The binder covers a largely helical surface of a tetratricopeptide repeat protein from Spirochaetota, where a stretch of hydrophobic side chains lies beside a cluster of glutamines and asparagines. Structures and binding effects here are all computed, and none of these binders has been made or tested.

Target: MSHELSPQDKVKLIRKANEFFNRGEMEKAAKLFWLTDYKDGLIRMGEYLLYQEKKPFQALHYFQKANHQQKINEIIARMLWAVGELVKKTP

Starting binder: QILSFEEAKELKARITRNENMTKAEVLAEIRELLKDLQKLAKKMNANDDDDDDDEEKEEIFRRIVAVLKILFALYRILKRLEEEEEEEQ

In silico complex, binder last:
Amino acid sequence: MSHELSPQDKVKLIRKANEFFNRGEMEKAAKLFWLTDYKDGLIRMGEYLLYQEKKPFQALHYFQKANHQQKINEIIARMLWAVGELVKKTP
Amino acid sequence: QILSFEEAKELKARITRNENMTKAEVLAEIRELLKDLQKLAKKMNANDDDDDDDEEKEEIFRRIVAVLKILFALYRILKRLEEEEEEEQ
């Protein structure tokens, strides 16, 4: 595998990834979004994992790959808040 | 010191395998991991504008995720212990 995809190959793979995503073939879509470093696709995959599958830990990896620092910080802060509230409830 | 990735992975496995922790032990672990997580979050943000050390940023991120997984495993244990206390009353 080359170190870098041609622009034409990248566009074709992104198009295919979006088709997989729209059909619900999420594992195939995720693989291609990761391979192409397609940030919008990685963010969409992260949001799917976070809100639909309720898998925030997996979602964090996609937001990190997309360099979406604001979303990472938001998720970490919400998790810290949730654990902190539990500690307060349990003396 | 802050848990390494391998130490966090072993701790999570031990917690998952052994659910006989007392409520006090669970809370003590949660408090320690919250401290670790806060330190890791500070390190991640301090390195955010440094393009030269993507390996360090990725390692810090992996450690953060590992600590969060342990915290939520401990959260489940704590919630179960609270339910058991309510049944005894």
């Amino acid at each position: 595998m080359s170190h870098e995809l041609s622009p034409q190959d990248k566009v074709k793979l992104i198009r295919k990834a979006n088709e997989f995503f729209n059909r619900g073939e999420m594992e195939k879509a995720a693989k291609l979004f990761w391979l192409t470093d397609y940030k919008d696709g990685l963010i969409r995959m992260g949001e799917y994992l976070l809100y639909q599958e309720k898998k925030p830990f997996q979602a964090l990896h996609y937001f990190q790959k997309a360099n979406h620092q604001q979303k990472i910080n938001e998720i970490i802060a919400r998790m810290l808040w949730a654990v902190g509230e539990l500690v307060k409830k349990t003396p | 010191q802050i848990l390494s990735f391998e130490e966090a992975k072993e701790l999570k496995a031990r917690i998952t395998r052994n659910e006989n922790m007392t409520k006090a032990e669970v809370l003590a672990e949660i408090r320690e991991l919250l401290k670790d997580l806060q330190k890791l979050a500070k390190k991640m943000n301090a390195n955010d504008d440094d393009d030269d050390d993507d390996e360090e940023k990725e390692e810090i991120f992996r450690r953060i995720v590992a600590v969060l997984k342990i915290l939520f495993a401990l959260y489940r244990i704590l919630k179960r212990l609270e339910e058991e206390e309510e049944e005894e009353q």

Every replacement is made in the binder and judged against the reference, the best design so far.

## Trial 1

What comes of L27F's bulkier ring in L27→F + R31→K + F61→R, when L27 rests on target V87 and T90, R31 grazes V87, and F61 lies against target L60, H61 and Q64?

The modelled interaction gets weaker, and no reliable pose emerges. Trading a packed ring for a charge may be costly, though any of the replacements could contribute.

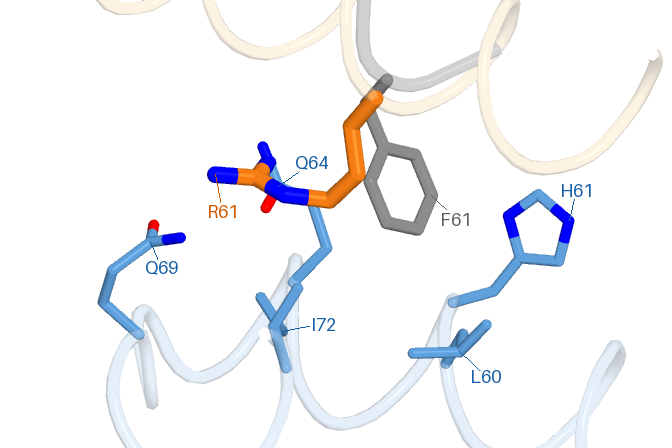
F61→R overlaid on the reference pose near target L60, H61 and Q64, with the old side chain gray, the new one orange and target residues blue. The close-ups each come from a single predicted structure, whose polar contacts are dashed; some don't hold up in repeat predictions, and the text doesn't count them.

## Trial 2

Loop residue D49 has no lasting target contact, and V65 in helix 3 only brushes target F57, L60 and H61. What does D49→N + V65→M do?

The modelled interaction gets stronger, and both replacements enter the reference. M65 packs against those same residues, while N49 makes no steady contact. Methionine's longer reach is the likely explanation, although it is not tried alone.

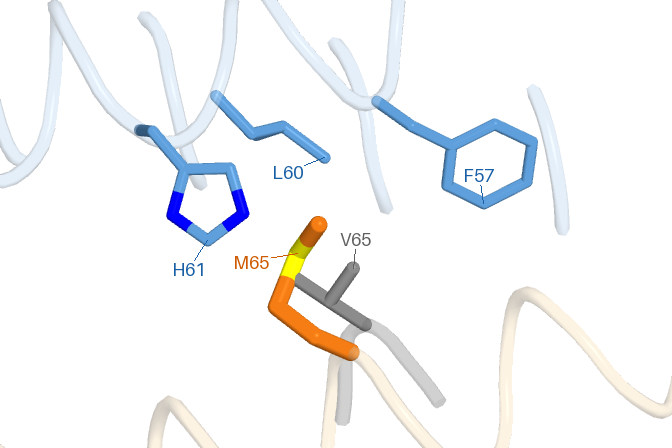
V65→M beside target F57, L60 and H61.

## Trial 3

In helix 2, I30 meets target V87, and L37 meets target I76 and L80. How does I30→F + L37→F fare?

It makes the modelled interaction much weaker, leaving the binder's placement uncertain. The chemistry remains hydrophobic, so perhaps one or both rings are too bulky.

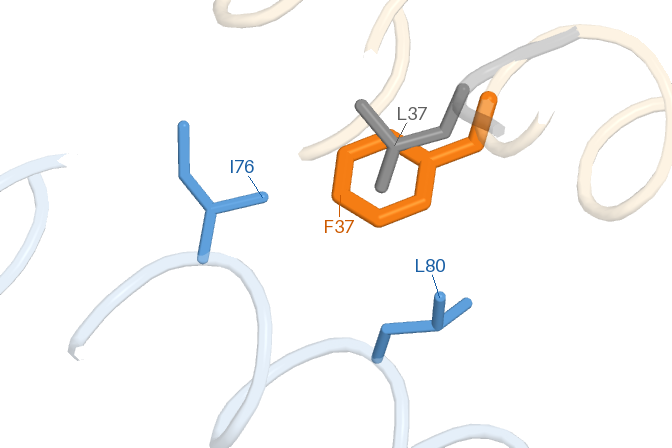
L37→F beside target I76 and L80.

## Trial 4

What follows R31→M + D48→V + M65→R, given that R31 leans on target V87, D48 on target Q69, and M65 on target F57, L60 and H61?

A much weaker modelled interaction follows, without a dependable pose. Arginine at 65 would bring charge into a largely nonpolar patch, a plausible cause that cannot be separated from the others.

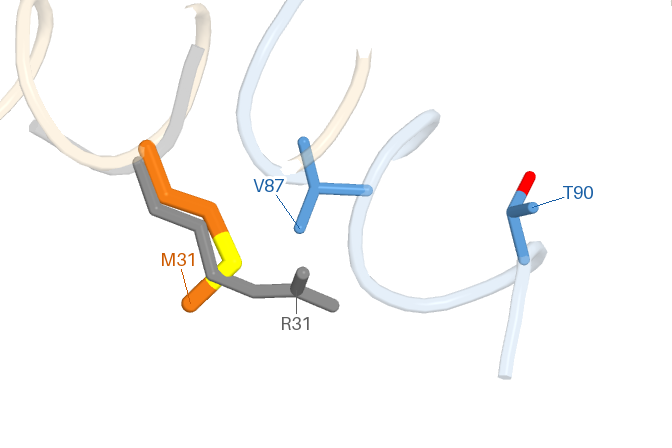
R31→M overlaid on the reference pose near target V87 and T90.

## Trial 5

Along helix 3, F61 covers target L60, H61 and Q64, while L68 sits against target F57 and M79. Where does F61→Q + L68→V lead?

The modelled interaction weakens sharply, and the complex has no trustworthy arrangement. Both replacements remove nonpolar surface, which probably leaves the helix poorly seated.

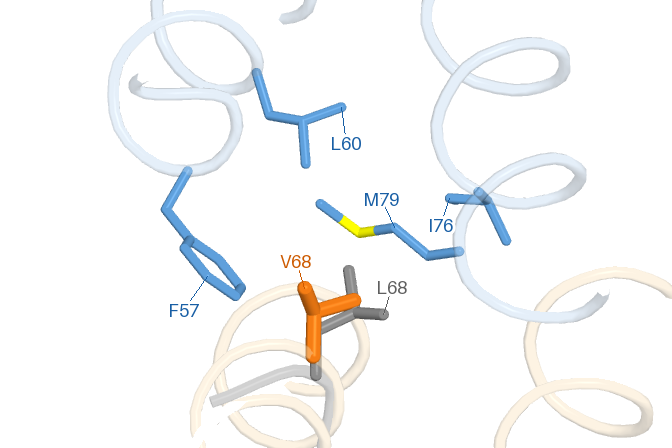
L68→V overlaid on the reference pose near target F57 and M79.

## Trial 6

Near the end of helix 3, E82 forms a hydrogen bond with target T90. What happens with E82→I?

The modelled interaction gets much stronger, and this design becomes the reference. I82 packs against target L86 and T90, although binder L37 loses touch with target I76. Covering nonpolar surface here appears to be worth more than the hydrogen bond.

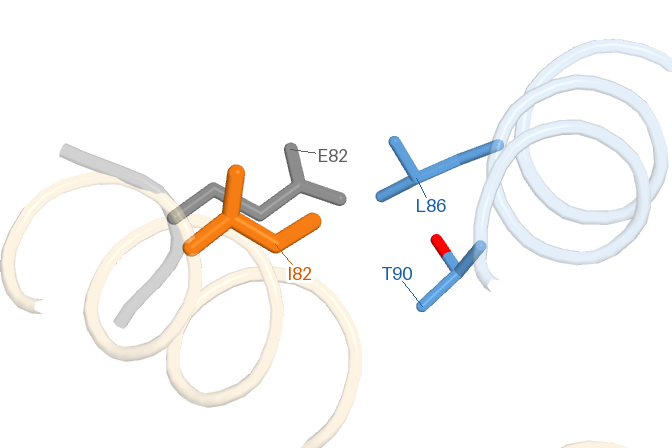
E82→I beside target L86 and T90.

## Trial 7

Binder F61 and M65 both contact target L60 and H61, with F61 also reaching Q64 and M65 reaching F57. What is the effect of F61→Q + M65→Y?

The modelled interaction is far weaker. Q61 keeps only target Q64, and Y65 meets target L60 and Q64, so neither holds H61 or F57. Binder L68 gains target I76, but helix 2 loses contacts with target L80, Q69 and N73. A ring at 65 apparently cannot stand in for the original pair.

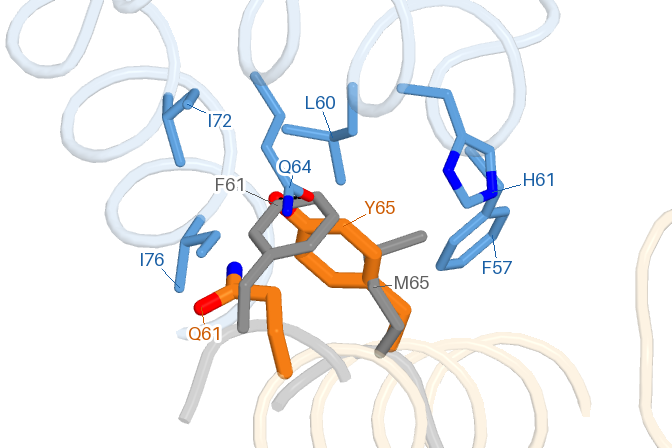
F61→Q + M65→Y near target F57, L60, H61 and Q64.

## Trial 8

Q38 skims target L80, F61 lies on target L60, H61 and Q64, and F72 spans target F57, M79 and V83. What does Q38→I + F61→H + F72→R bring?

It greatly weakens the modelled interaction, and no convincing pose remains. Position 61 again turns more polar, a possible common cause, though the charge at 72 could also matter.

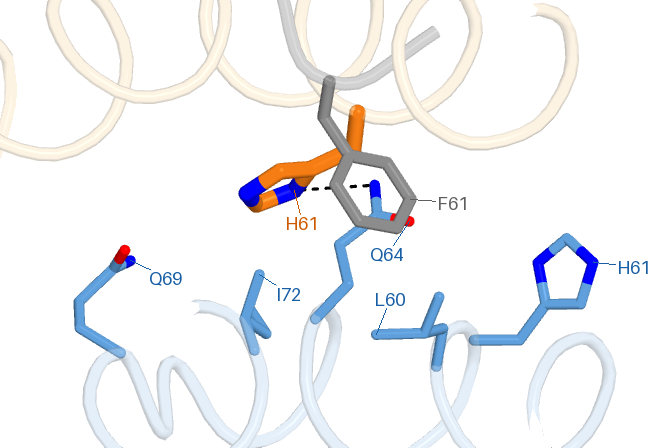
F61→H beside target L60, H61 and Q64.

## Trial 9

E58, early in helix 3, makes only glancing contact with target Q64. Does E58→N alter anything?

The modelled interaction is essentially unchanged, so the reference stands. N58 forms a hydrogen bond with target Q64, which may gain little over bonding to water.

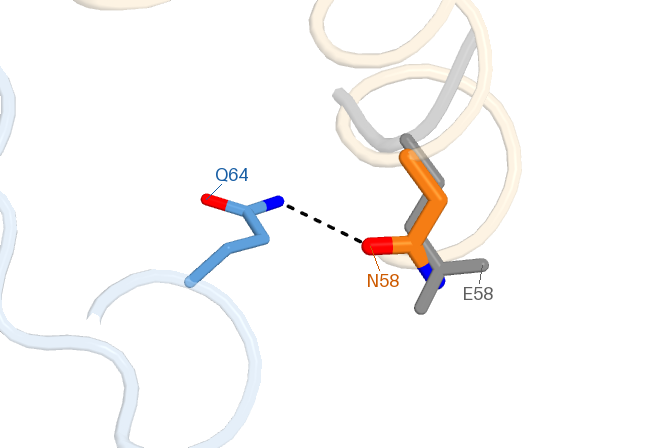
E58→N beside target Q64.

## Trial 10

How does helix 3 respond to I64→N + L68→F + L71→Q, when I64 grazes target I76, L68 contacts target F57 and M79, and L71 contacts target V83?

The modelled interaction gets much weaker, with no credible pose. Polar amides on this hydrophobic face, crowding by the ring, or both could be responsible.

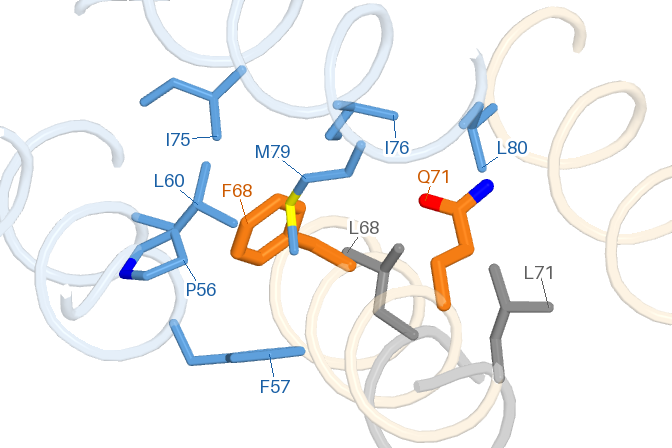
L68→F + L71→Q overlaid on the reference pose near target F57, I76, M79 and L80.

## Trial 11

Binder I64 only just reaches target I76. What about I64→L, which moves the side chain's branch point?

The modelled interaction stays about level, and the reference is kept. L64 packs against target I76, and binder N45 gains a hydrogen bond to target Q69. These added contacts do not explain the flat result.

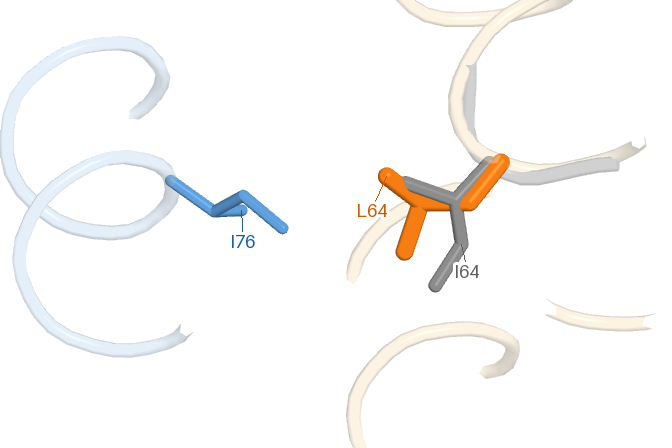
I64→L beside target I76.

## Trial 12

I30 brushes target V83 and V87, L34 rests on target L80 and V83, and F72 covers target F57, M79 and V83. What results from I30→K + L34→I + F72→L?

The result is a far weaker modelled interaction and an unresolved pose. Lysine beside the target's valines is one suspect, and isoleucine's different shape at 34 is another, but neither is isolated.

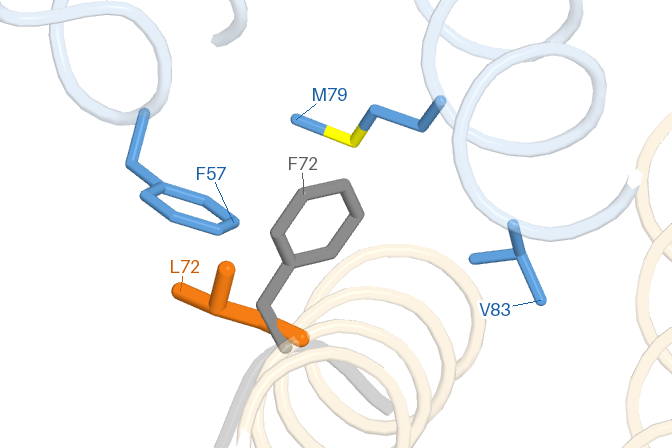
F72→L beside target F57, M79 and V83.

## Trial 13

In helix 2, L34 touches target L80 and V83, A41 has no persistent contact, and M44 lies against target Q69. How does L34→M + A41→V + M44→H turn out?

The modelled interaction strengthens, and all three pass into the reference. M34 keeps leucine's partners, V41 reaches target I76, and H44 forms hydrogen bonds with target Q64 and Q69. Elsewhere, binder L37 regains target I76, N45 packs against target Q69, and E58 bonds to target Q64. Matching nonpolar and polar patches together probably helps, though the credit cannot be divided.

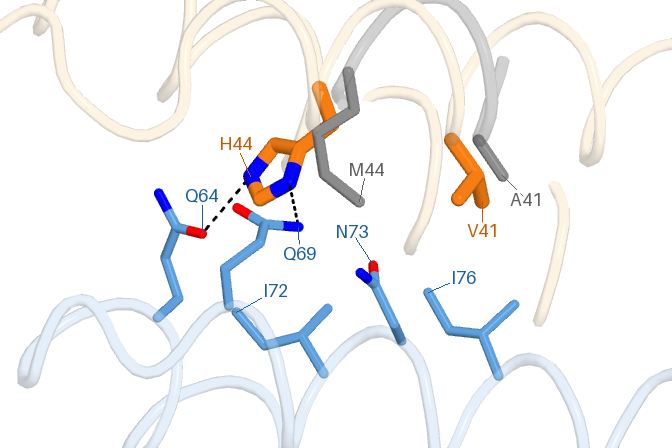
A41→V + M44→H near target Q64, Q69 and I76.

## Trial 14

Loop residue N20 has no stable target partner, whereas K69 lies along target F57. What does N20→G + K69→Y change?

The modelled interaction hardly moves, and neither replacement is kept. G20 stays uninvolved, and Y69 also contacts target F57, suggesting that a ring and lysine's carbon chain serve similarly.

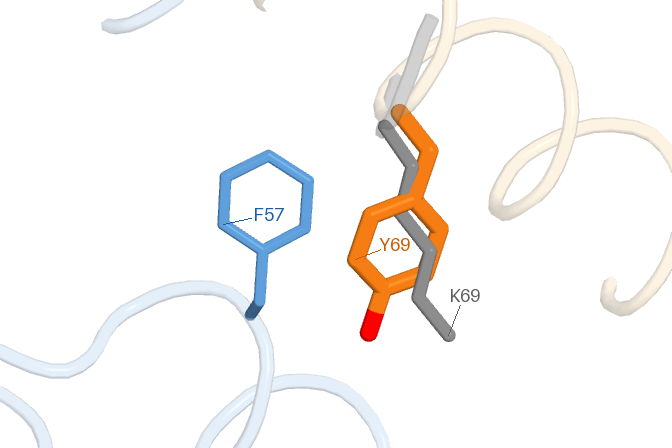
K69→Y beside target F57.

## Trial 15

Binder K57 donates hydrogen bonds to target N67 and Q69. How does K57→R compare?

The modelled interaction is about as strong as before, so lysine stays. R57 bonds to the same partners, probably because either long, positive donor suits these amides.

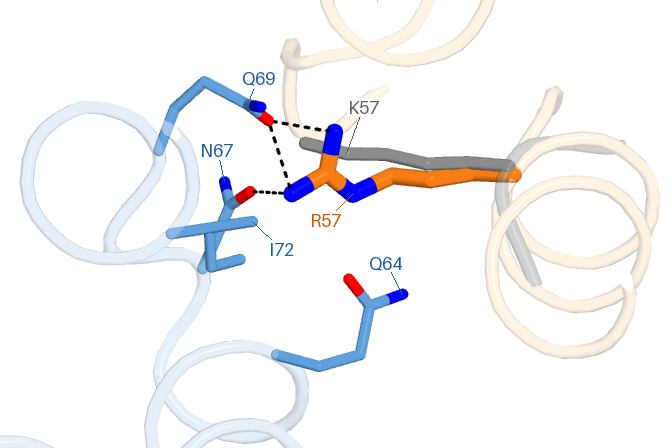
K57→R beside target N67 and Q69.

## Trial 16

Binder F72 sets its ring against target F57, M79 and V83. What happens when F72→A removes it?

There is little change in the modelled interaction, and the reference keeps phenylalanine. A72 merely grazes target F57, and binder L71 loses target V83. The contacts do not explain this tolerance, but it suggests that losing the ring is not what sinks trials 8 and 12.

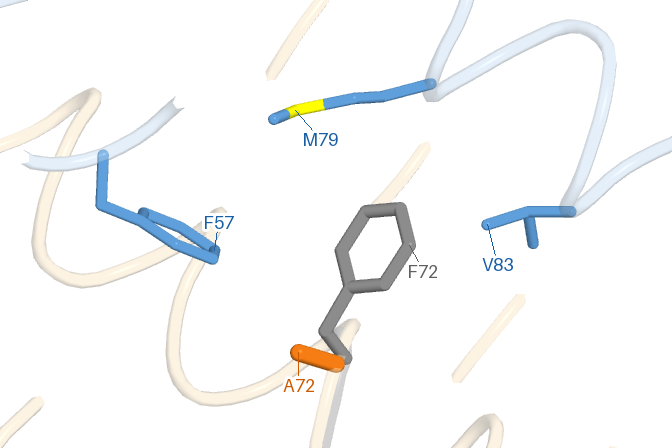
F72→A beside target F57, M79 and V83.

## What the target wants

The best design comes from trial 13 and carries L34→M + A41→V + M44→H + D49→N + V65→M + E82→I. Its modelled interaction is much stronger than the starting binder's, with a confidently predicted interface.

Final binder: QILSFEEAKELKARITRNENMTKAEVLAEIRELMKDLQKLVKKHNANDNDDDDDEEKEEIFRRIMAVLKILFALYRILKRLIEEEEEEQ

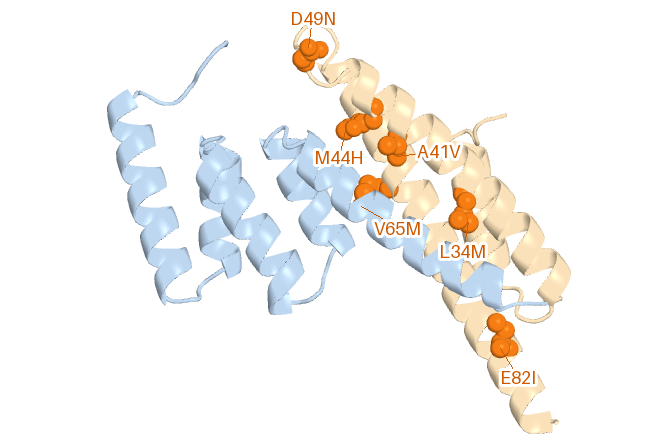
The final complex, with the target pale blue, the binder pale orange and side chains that differ from the start as orange spheres.

The predictions most clearly favor a hydrophobic side chain at binder position 82, against target L86. They also favor F61, M65 and L68 over the patch formed by target F57, L60, H61 and M79, and aliphatic residues at binder positions 27, 34, 37 and 41 along target I76, L80, V83 and V87. The target's Q64, N67 and Q69 suit hydrogen-bonding partners such as binder H44 and K57.

Binder positions 57, 58, 64, 69 and 72 tolerate some variation, so a contact alone does not prove importance. The predictions argue against polar or charged residues at 61, arginine or tyrosine at 65, resizing L68, and rings at 30 and 37, although each of these warnings rests on replacements made in combination.